# Mutating a minibinder against a CYTH domain-containing protein

The target is a CYTH domain-containing protein from Eubacteriales.

Target sequence: MGIELEQKYVVDSQRPWQVQAELLSLLNRAGYEVRLLGETPQEDVYYDTTEDDFLLTGGSLRVRRRGERRVLTLKTPVGQTPQTGAFARREEELELSSDALPAGFLRERLPELDPDALRPAAQVENLRRTYEVKGPAGCRFELAFDDVIFRDAGTGETARERQVEIERLEGTEADLARLVRETAGRVAALRSVTDSKYQRARKRAGPEGRRGQDKRTPPG

Starting binder sequence: SDEEVVEQFRKHVDELTEEEEKEFVEYVKKTGYFEGNSQEDLAIAFILFLIEVKGVKFDLNSDSIDAISDYEDENGTLSDLKEEVEEEQ

Predicted structure:
């Protein structure tokens, strides 16, 4: 269990790898050591209640698949860090041996929640390219370039998005702020966002689709 | 300057060995950075290869990337590798 501190961006470019090249160059020029860790497909299923208990509180519950491994991640908000626009969230992970949600684990952490009321609410497919970024005085970050497909659990509708995330691994909030100011904050095509992948997945299939909504929309 | 970065790009293309060409082609196939089938996309993929695999330091911004893209679109210095990148069905 720990506190996740990160900056998130959507890539506003028809040529996202150009943005990637620019950001990597800025990191090198600013004196950060950048090491490619790998590229991993991830398949996420987010769970929520019919009352949207996680969505409405700014949290999330997901099962992430990477090959044969399944990891449950519970994220709960702990407050916003206004200096950088970054978010801090409490994060707990549990490796699962099956797709079944661990009721005991959930009841211990969320006693007001009925684990049997949880259902798939969104799916996110992601190809994540990850770098370790090391700075002066031992600060460390994870840089991720994400090629994301959001899928609405109800309609099956999809949306694609390119994102960049920079997560502090070691160091202070000020270390993250300095990195951002020197690098990602100087890339015009990186638009800072404050919502999670889960929140974005729910938006992409929700009210945003009303303009092109088919004529069969139920009235109530 | 943009001219210096384009010259750096050109030198790296000129200095490619046969083994590095194979390495670059495999990199592009693995990553998929060449989706647009254009000389510009191939140039950007090569820049990423130089940074990520070869550890080359570039002084890039959007203007210099555009200058490299324009240079490659005009000159096709990587065009011989295009067929090899596209072979993998």
């Amino acid at each position: 269990m720990g506190i996740e501190l990160e900056q998130k961006y959507v890539v506003d470019s028809q040529r996202p790898w150009q943005v990637q090249a620019e950001l990597l160059s800025l990191l090198n020029r600013a004196g950060y050591e950048v090491r490619l860790l790998g590229e991993t497909p991830q398949e996420d299923v987010y769970y929520d209640t019919t009352e949207d208990d996680f969505l409405l509180t700014g949290g999330s519950l997901r099962v992430r698949r990477r090959g044969e491994r399944r990891v449950l991640t519970l994220k709960t908000p702990v407050g916003q860090t206004p200096q950088t626009g970054a978010f801090a969230r409490r994060e707990e992970e549990l490796e699962l041996s099956s797709d079944a949600l661990p009721a005991g684990f959930l009841r211990e952490r969320l006693p007001e929640l009925d684990p049997d009321a949880l259902r798939p609410a969104a799916q996110v497919e992601n190809l994540r390219r990850t770098y370790e970024v090391k700075g002066p005085a031992g600060c460390r970050f994870e840089l991720a370039f994400d090629d994301v497909i959001f899928r609405d659990a109800g309609t099956g509708e999809t949306a694609r998005e390119r994102q960049v995330e920079i997560e502090r691994l070691e160091g202070t909030e000020a270390d993250l702020a300095r990195l951002v100011r020197e690098t990602a904050g100087r890339v015009a095509a990186l638009r800072s966002v404050t919502d999670s992948k889960y929140q974005r997945a729910r938006k992409r299939a929700g009210p945003e689709g009303r303009r092109g909504q088919d004529k069969r929309t139920p009235p109530g | 300057s943009d001219e210096e970065v384009v010259e750096q790009f050109r030198k790296h293309v000129d200095e490619l060995t046969e083994e590095e060409e194979k390495e670059f082609v495999e990199y592009v196939k693995k990553t998929g950075y060449f989706e647009g089938n254009s000389q510009e996309d191939l140039a950007i993929a090569f820049i990423l290869f130089l940074i990520e695999v070869k550890g080359v330091k570039f002084d890039l911004n959007s203007d210099s990337i555009d200058a490299i893209s324009d240079y490659e679109d005009e000159n096709g210095t990587l065009s011989d590798l295009k067929e090899e990148v596209e072979e993998e069905q």

Nothing here was measured in a laboratory: the structures and the outcomes are all computed predictions.

## Variant 1: K30R and I44R

In the starting binder, which serves as the first lead, Lys30 on helix 2 grazes target Glu39, while Ile44 on helix 3 rests against target Trp17 and Gln18. With K30R and I44R in place, the target is predicted to be engaged far worse than by the current lead.

No reliable bound arrangement emerges, and both mutations are dropped. A long, charged arginine probably fits poorly where isoleucine met an aromatic ring, although K30R may contribute.

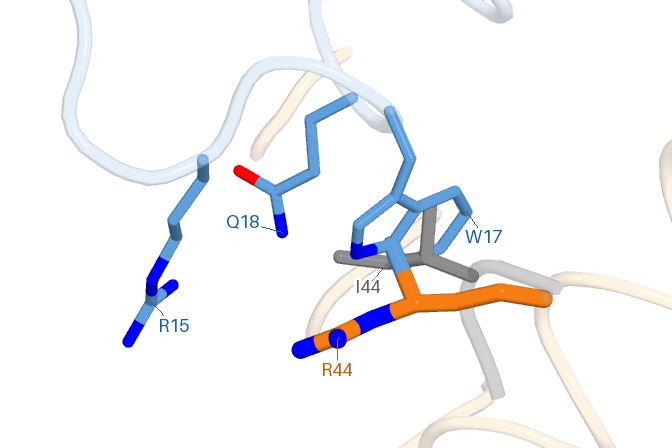
I44R beside target Arg15, Trp17 and Gln18, with the old side chain in gray, the new one in orange and target residues in blue. Only one of the repeated predictions is pictured each time, with dashes for its possible hydrogen bonds; the discussion ignores those that don't recur across predictions.

## Variant 2: D66S

Binder Asp66, on helix 4, forms a hydrogen bond with target Gln18. Relative to the current lead, D66S seems to leave predicted complex formation essentially unaffected.

Serine makes no lasting contact with the target, suggesting that this hydrogen bond is dispensable. The lead keeps Asp66.

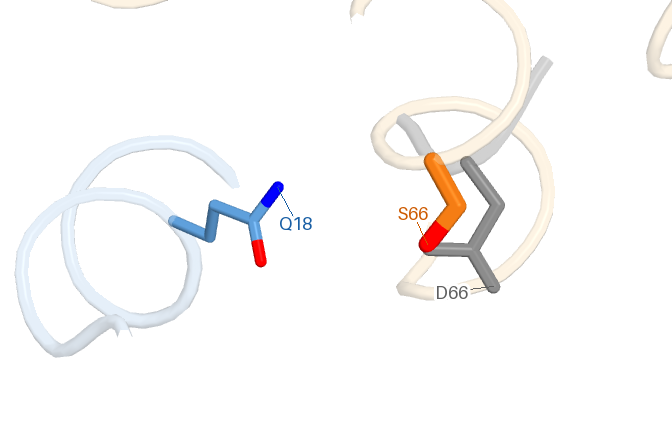
D66S beside target Gln18.

## Variant 3: D73E

Binder Asp73, also on helix 4, has no consistent partner on the target. The D73E variant's predicted affinity is about the same as that of the current lead.

The longer acid finds no partner either. Binder Asp66 loses its hydrogen bond to target Gln18, again at no evident cost. The mutation is not adopted.

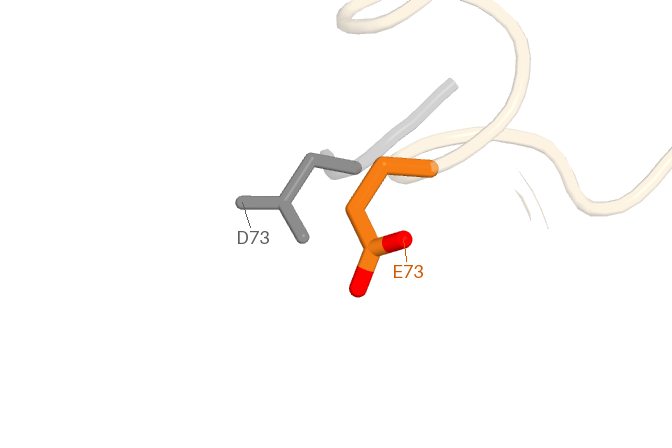
D73E, with no target residue near enough to draw.

## Variant 4: I51Y and L60T

Binder Ile51, on helix 3, brushes target Ala21, Leu24 and Asn28. The binder's loop residue Leu60 lies against target Ala21 and Ser25, with a backbone hydrogen bond to the latter. The computed comparison finds I51Y with L60T roughly equivalent to the current lead.

Tyrosine now meets target Leu24, while threonine gives up leucine's packing and has backbone hydrogen bonds to target Ser25 and Arg29. Binder Phe58 loses its backbone bond to that serine, and binder Asp59 its packing against that arginine. Gains and losses may cancel, and the lead stands.

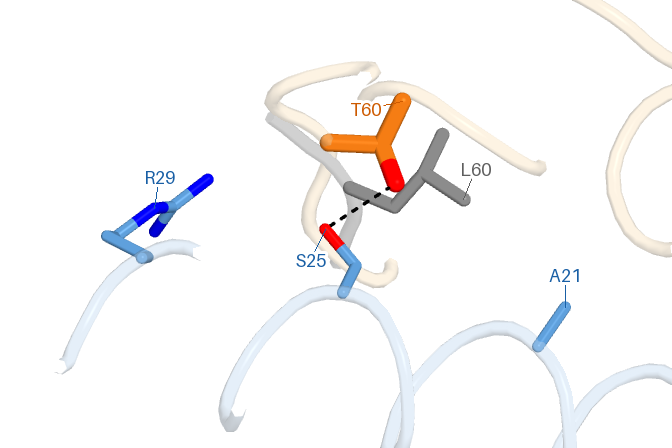
L60T beside target Ala21, Ser25 and Arg29.

## Variant 5: L48K and D66K

Binder Leu48, on helix 3, sits against Gln20 and Ala21 of a target helix, and binder Asp66 bonds to target Gln18. The form carrying L48K and D66K is predicted to perform far worse than the current lead.

No dependable complex is found, and the pair is discarded. Burying a lysine charge in place of leucine is a plausible cause, though this variant cannot separate the two mutations.

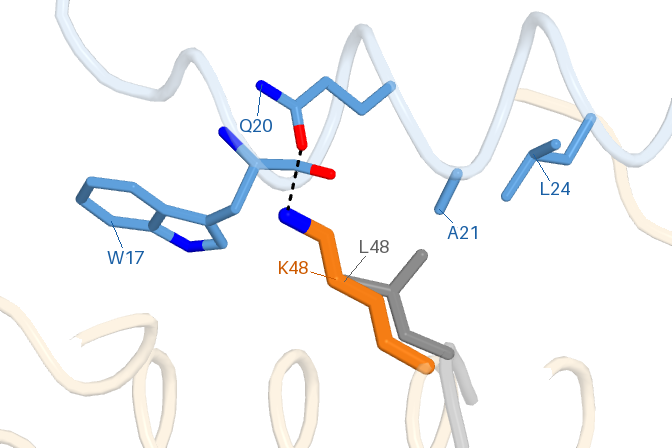
L48K beside target Trp17, Gln20, Ala21 and Leu24.

## Variant 6: L48Q

Here the only change is to binder Leu48, the partner of target Gln20 and Ala21. With L48Q in place, modelled engagement of the target is far worse than with the current lead.

The binder has no convincing placement, so Leu48 stays. Glutamine is uncharged and near leucine in size, which suggests that polarity alone is disruptive here. The methyl group of target Ala21 cannot satisfy a buried amide.

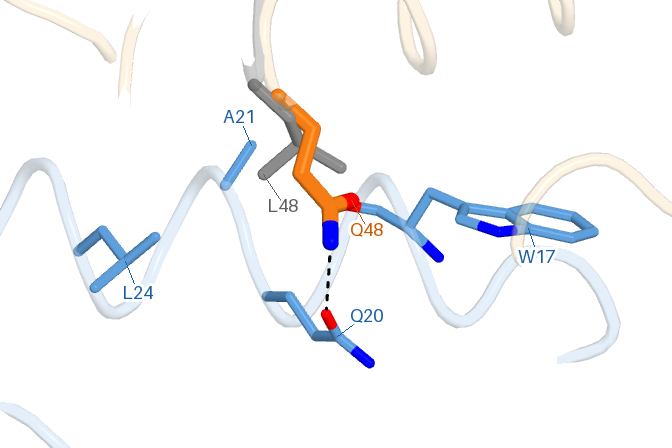
L48Q beside target Trp17, Gln20, Ala21 and Leu24.

## Variant 7: I65L

Binder Ile65, on helix 4, leans on target Gln18 and Glu22. Relative to the current lead, I65L is predicted to favor complex formation.

Leucine touches the same two residues, while the hydrogen bond to target Gln18 passes from binder Asp66 to binder Ser69. Leucine branches farther from the backbone and generally suits helices better, so it may settle more easily here. I65L is carried forward.

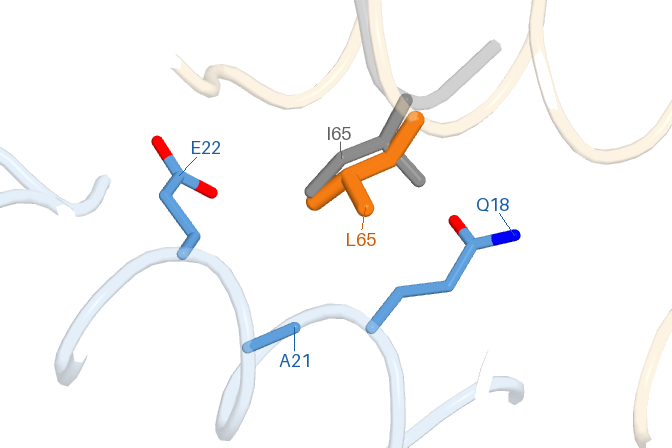
I65L beside target Gln18, Ala21 and Glu22.

## Variant 8: Y33R and L65I

The binder's loop residue Tyr33 lies against target Trp17, Gln20 and Arg129, with hydrogen bonds to these and to target Tyr131. Binder Leu65 contacts target Gln18 and Glu22. The variant combining Y33R with the reversion L65I has lower predicted affinity than the current lead.

Arginine retains several contacts but brings its positive charge close to target Arg129. Isoleucine keeps leucine's partners, and binder Ser69 loses its hydrogen bond. Charge repulsion may matter, but undoing I65L could itself explain the decline. Neither mutation is kept.

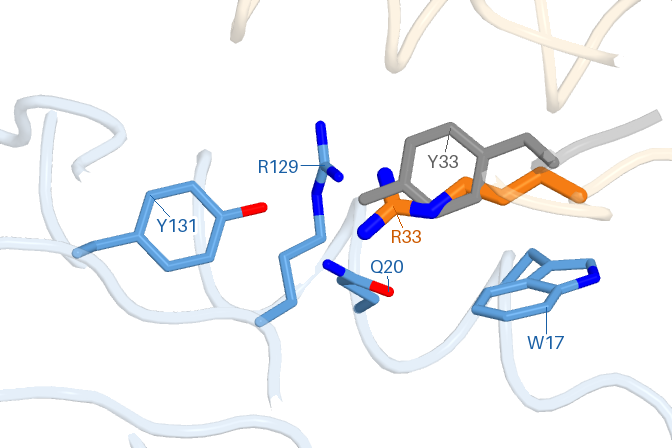
Y33R beside target Trp17, Gln20, Arg129 and Tyr131.

## Variant 9: S62Y

Binder Ser62, on helix 4, only skims target Glu22. Set against the current lead, S62Y comes out worse in the prediction.

Tyrosine reaches target Gln18 and binder Leu65 gains contact with target Ala21, but binder Ser69 loses its bond to that glutamine. The bulky ring may disturb the local fit despite the added contacts. Serine is retained.

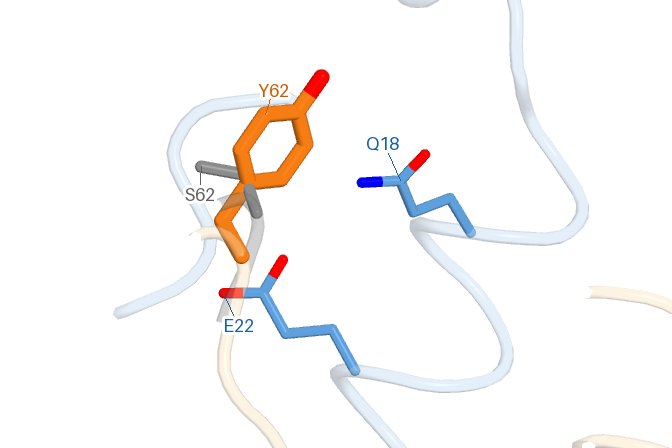
S62Y beside target Gln18 and Glu22.

## Variant 10: E52Q and F58N

Binder Glu52, on helix 3, forms a salt bridge with target Arg129, touches target Leu24 and Tyr131, and hydrogen-bonds to that tyrosine. The binder's loop residue Phe58 has a backbone bond to target Ser25. The form with E52Q and F58N is expected to perform far worse than the current lead.

No trustworthy complex results, and both are set aside. Neutral glutamine cannot form the salt bridge, a likely cost, but losing the phenylalanine ring could also unsettle the binder.

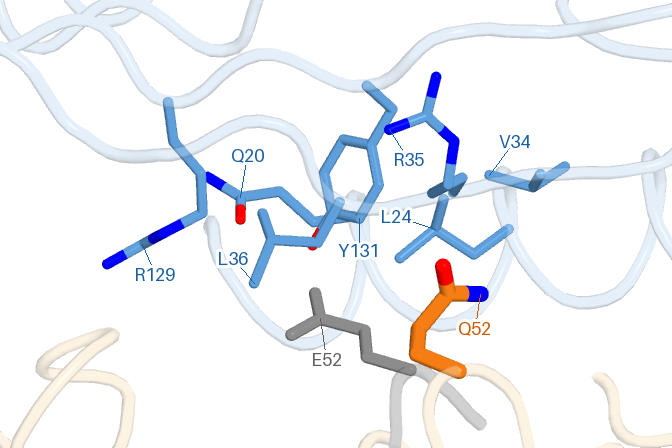
E52Q among target residues including Leu24, Leu36, Arg129 and Tyr131.

## Variant 11: E15N

Binder Glu15, on helix 1, makes no sustained contact with the target. With E15N in place, the target is predicted to be engaged about as well as by the current lead.

Asparagine is equally uninvolved, as befits a position outside the interface. The lead is unchanged.

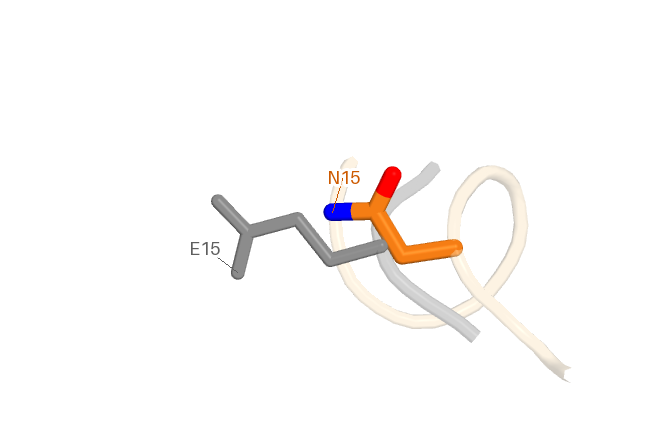
E15N, with no target residue near enough to draw.

## Variant 12: Y27D, I44T and E52I

Binder Tyr27, on helix 2, lightly touches target Arg129, the salt-bridge partner of binder Glu52. Binder Ile44 rests on target Trp17 and Gln18. Relative to the current lead, Y27D, I44T and E52I together seem to strongly disfavor the modelled complex.

No clear binding mode remains, and the set is dropped. Threonine offers less nonpolar surface and isoleucine cannot pair with arginine, but the individual effects are unresolved.

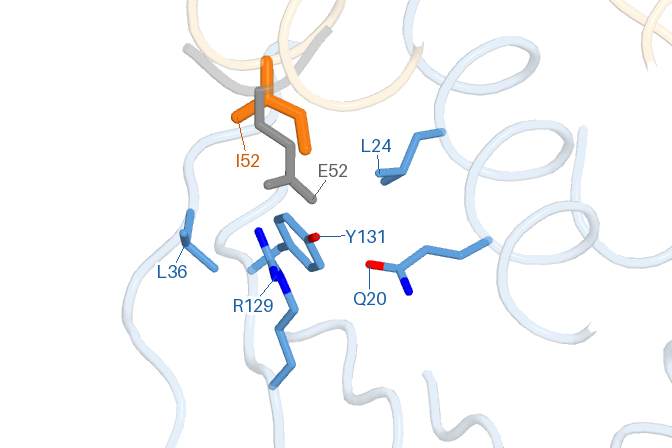
E52I beside target Gln20, Leu24, Leu36, Arg129 and Tyr131.

## Variant 13: E52Q and V56L

Binder Glu52 bonds to target Arg129 and Tyr131, whereas the binder's loop residue Val56 just reaches target Asn28. With E52Q and V56L, computed affinity is far lower than that of the current lead.

The binder cannot be placed reliably, and the lead stands. All three variants lacking Glu52 fare very poorly, here alongside a mild second change. This points to its negative charge, although none isolates it.

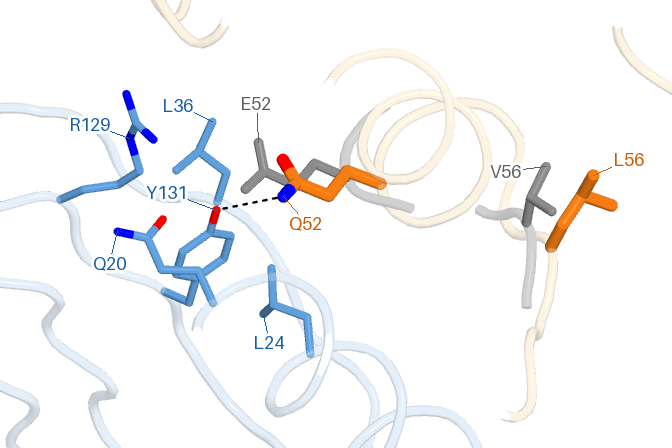
E52Q and V56L, with target Gln20, Leu24, Leu36, Arg129 and Tyr131.

## Variant 14: T31Y and E40Q

Binder Thr31, on helix 2, contacts target Arg129, and binder Glu40, on helix 3, forms a salt bridge with target Arg15. The computed comparison places T31Y with E40Q ahead of the current lead.

Tyrosine spreads across Leu36, Glu39 and Arg129 on the target's strands, glutamine hydrogen-bonds to target Arg15, and binder Glu52 gains contact with target Leu36. Either the broader packing or the neutral amide could be responsible. Both mutations join the lead.

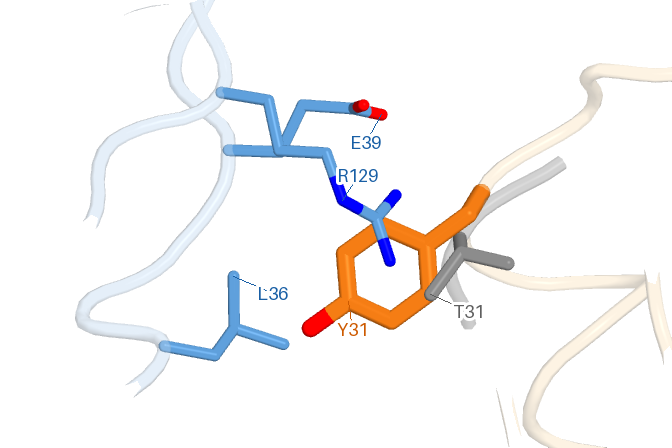
T31Y beside target Leu36, Glu39 and Arg129.

## Variant 15: Y31N and D73E

Binder Tyr31 covers target Leu36, Glu39 and Arg129, while binder Asp73 still lacks a partner. The form with Y31N and D73E is predicted to perform roughly on a par with the current lead.

Asparagine hydrogen-bonds to target Arg129, and the new glutamate stays uninvolved. Binder Tyr27 loses a bond to that arginine and binder Glu52 leaves target Leu36, while binder Asp66 regains target Gln18. A polar contact may substitute for the ring, or E40Q may account for the earlier gain. Neither new mutation is adopted.

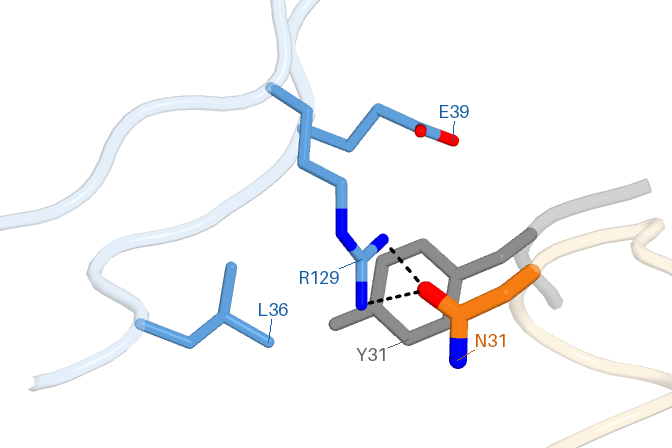
Y31N beside target Leu36, Glu39 and Arg129.

## Variant 16: Y33F, V53I and L81I

Binder Tyr33 now hydrogen-bonds to target Gln20 and lies against target Arg129. Binder Val53 (helix 3) and Leu81 (helix 5) have no regular target contacts. With Y33F, V53I and L81I in place, the target is predicted to be engaged better than by the current lead.

Phenylalanine keeps the contact with target Arg129 but gives up the hydrogen bond, and neither isoleucine gains a target partner. The contacts do not explain the improvement. All three are carried forward.

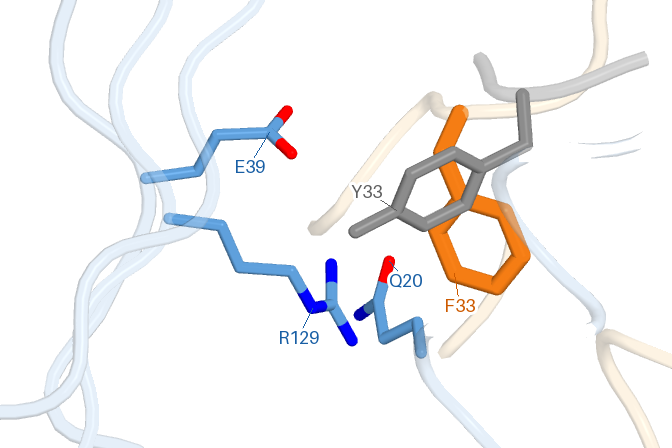
Y33F beside target Gln20, Glu39 and Arg129.

## Variant 17: I47V, I51L and S69A

On binder helix 3, Ile47 grazes target Ala21, and its neighbor Ile51 brushes target Ala21, Leu24 and Asn28. Binder Ser69, on helix 4, bonds to target Gln18. Relative to the current lead, I47V, I51L and S69A are predicted to favor complex formation.

Leucine nestles against target Ala21, Leu24 and Ser25, while valine and alanine make only glancing contacts. At target Trp17, binder Leu48 gains packing and binder Asp41 loses it, and binder Phe33 no longer rests on target Arg129. A closer nonpolar fit may outweigh the lost contacts, though no single mutation can be credited. All three are kept.

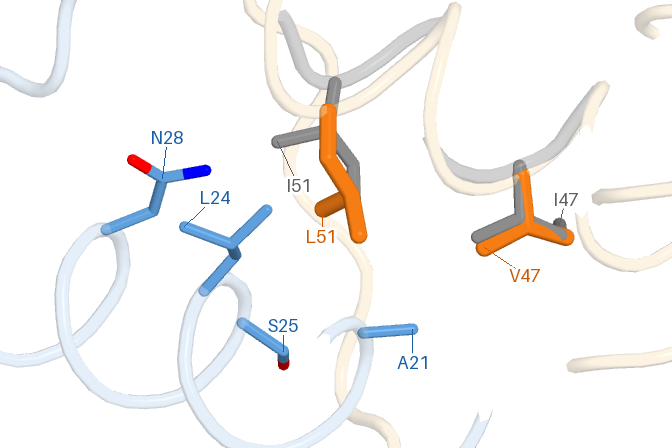
I51L and I47V beside target Ala21, Leu24, Ser25 and Asn28.

## The resulting design

Variant 17 is the best overall, with a confidently modelled interface and a predicted performance far above the start. It carries T31Y, Y33F, E40Q, I47V, I51L, V53I, I65L, S69A and L81I.

Final binder sequence: SDEEVVEQFRKHVDELTEEEEKEFVEYVKKYGFFEGNSQQDLAIAFVLFLLEIKGVKFDLNSDSLDAIADYEDENGTLSDIKEEVEEEQ

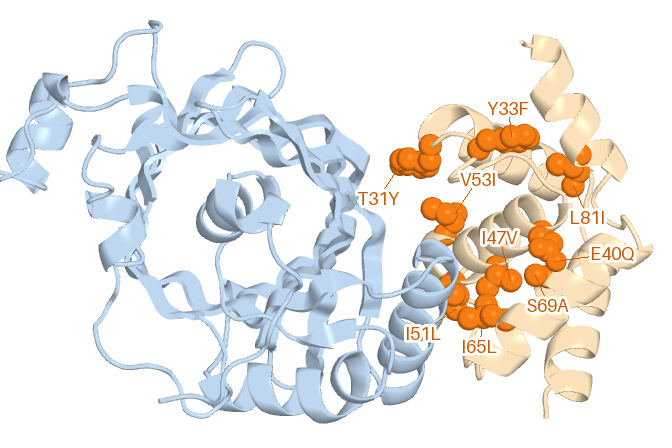
The final complex, with the target in pale blue, the binder in pale orange and side chains that differ from the start as orange spheres.

## What this target wants from a binder

The predictions favor a nonpolar face against the target helix from Trp17 to Ser25, supplied by binder Ile44, Leu48, Leu51, Leu60 and Leu65. Single mutations support leucine at positions 48 and 65, while the case for the others rests on contacts and combined changes. In the adjoining binder loop, Phe58 and Leu60 make backbone bonds to target Ser25, and binder Asp59 pairs with target Arg29.

At the target's strands, the predictions favor glutamate at binder position 52, paired with target Arg129 and Tyr131. The best design also has aromatic residues at binder positions 27, 31, 33 and 34, although asparagine appears tolerated at 31 and the hydroxyl at 33 seems unnecessary. Binder positions 15, 66 and 73 accept modest polar substitutions.

The favored binders avoid polar residues at position 48 and a bulky ring at 62. On less direct evidence, they also avoid polar residues at 44 and any loss of the negative charge at 52.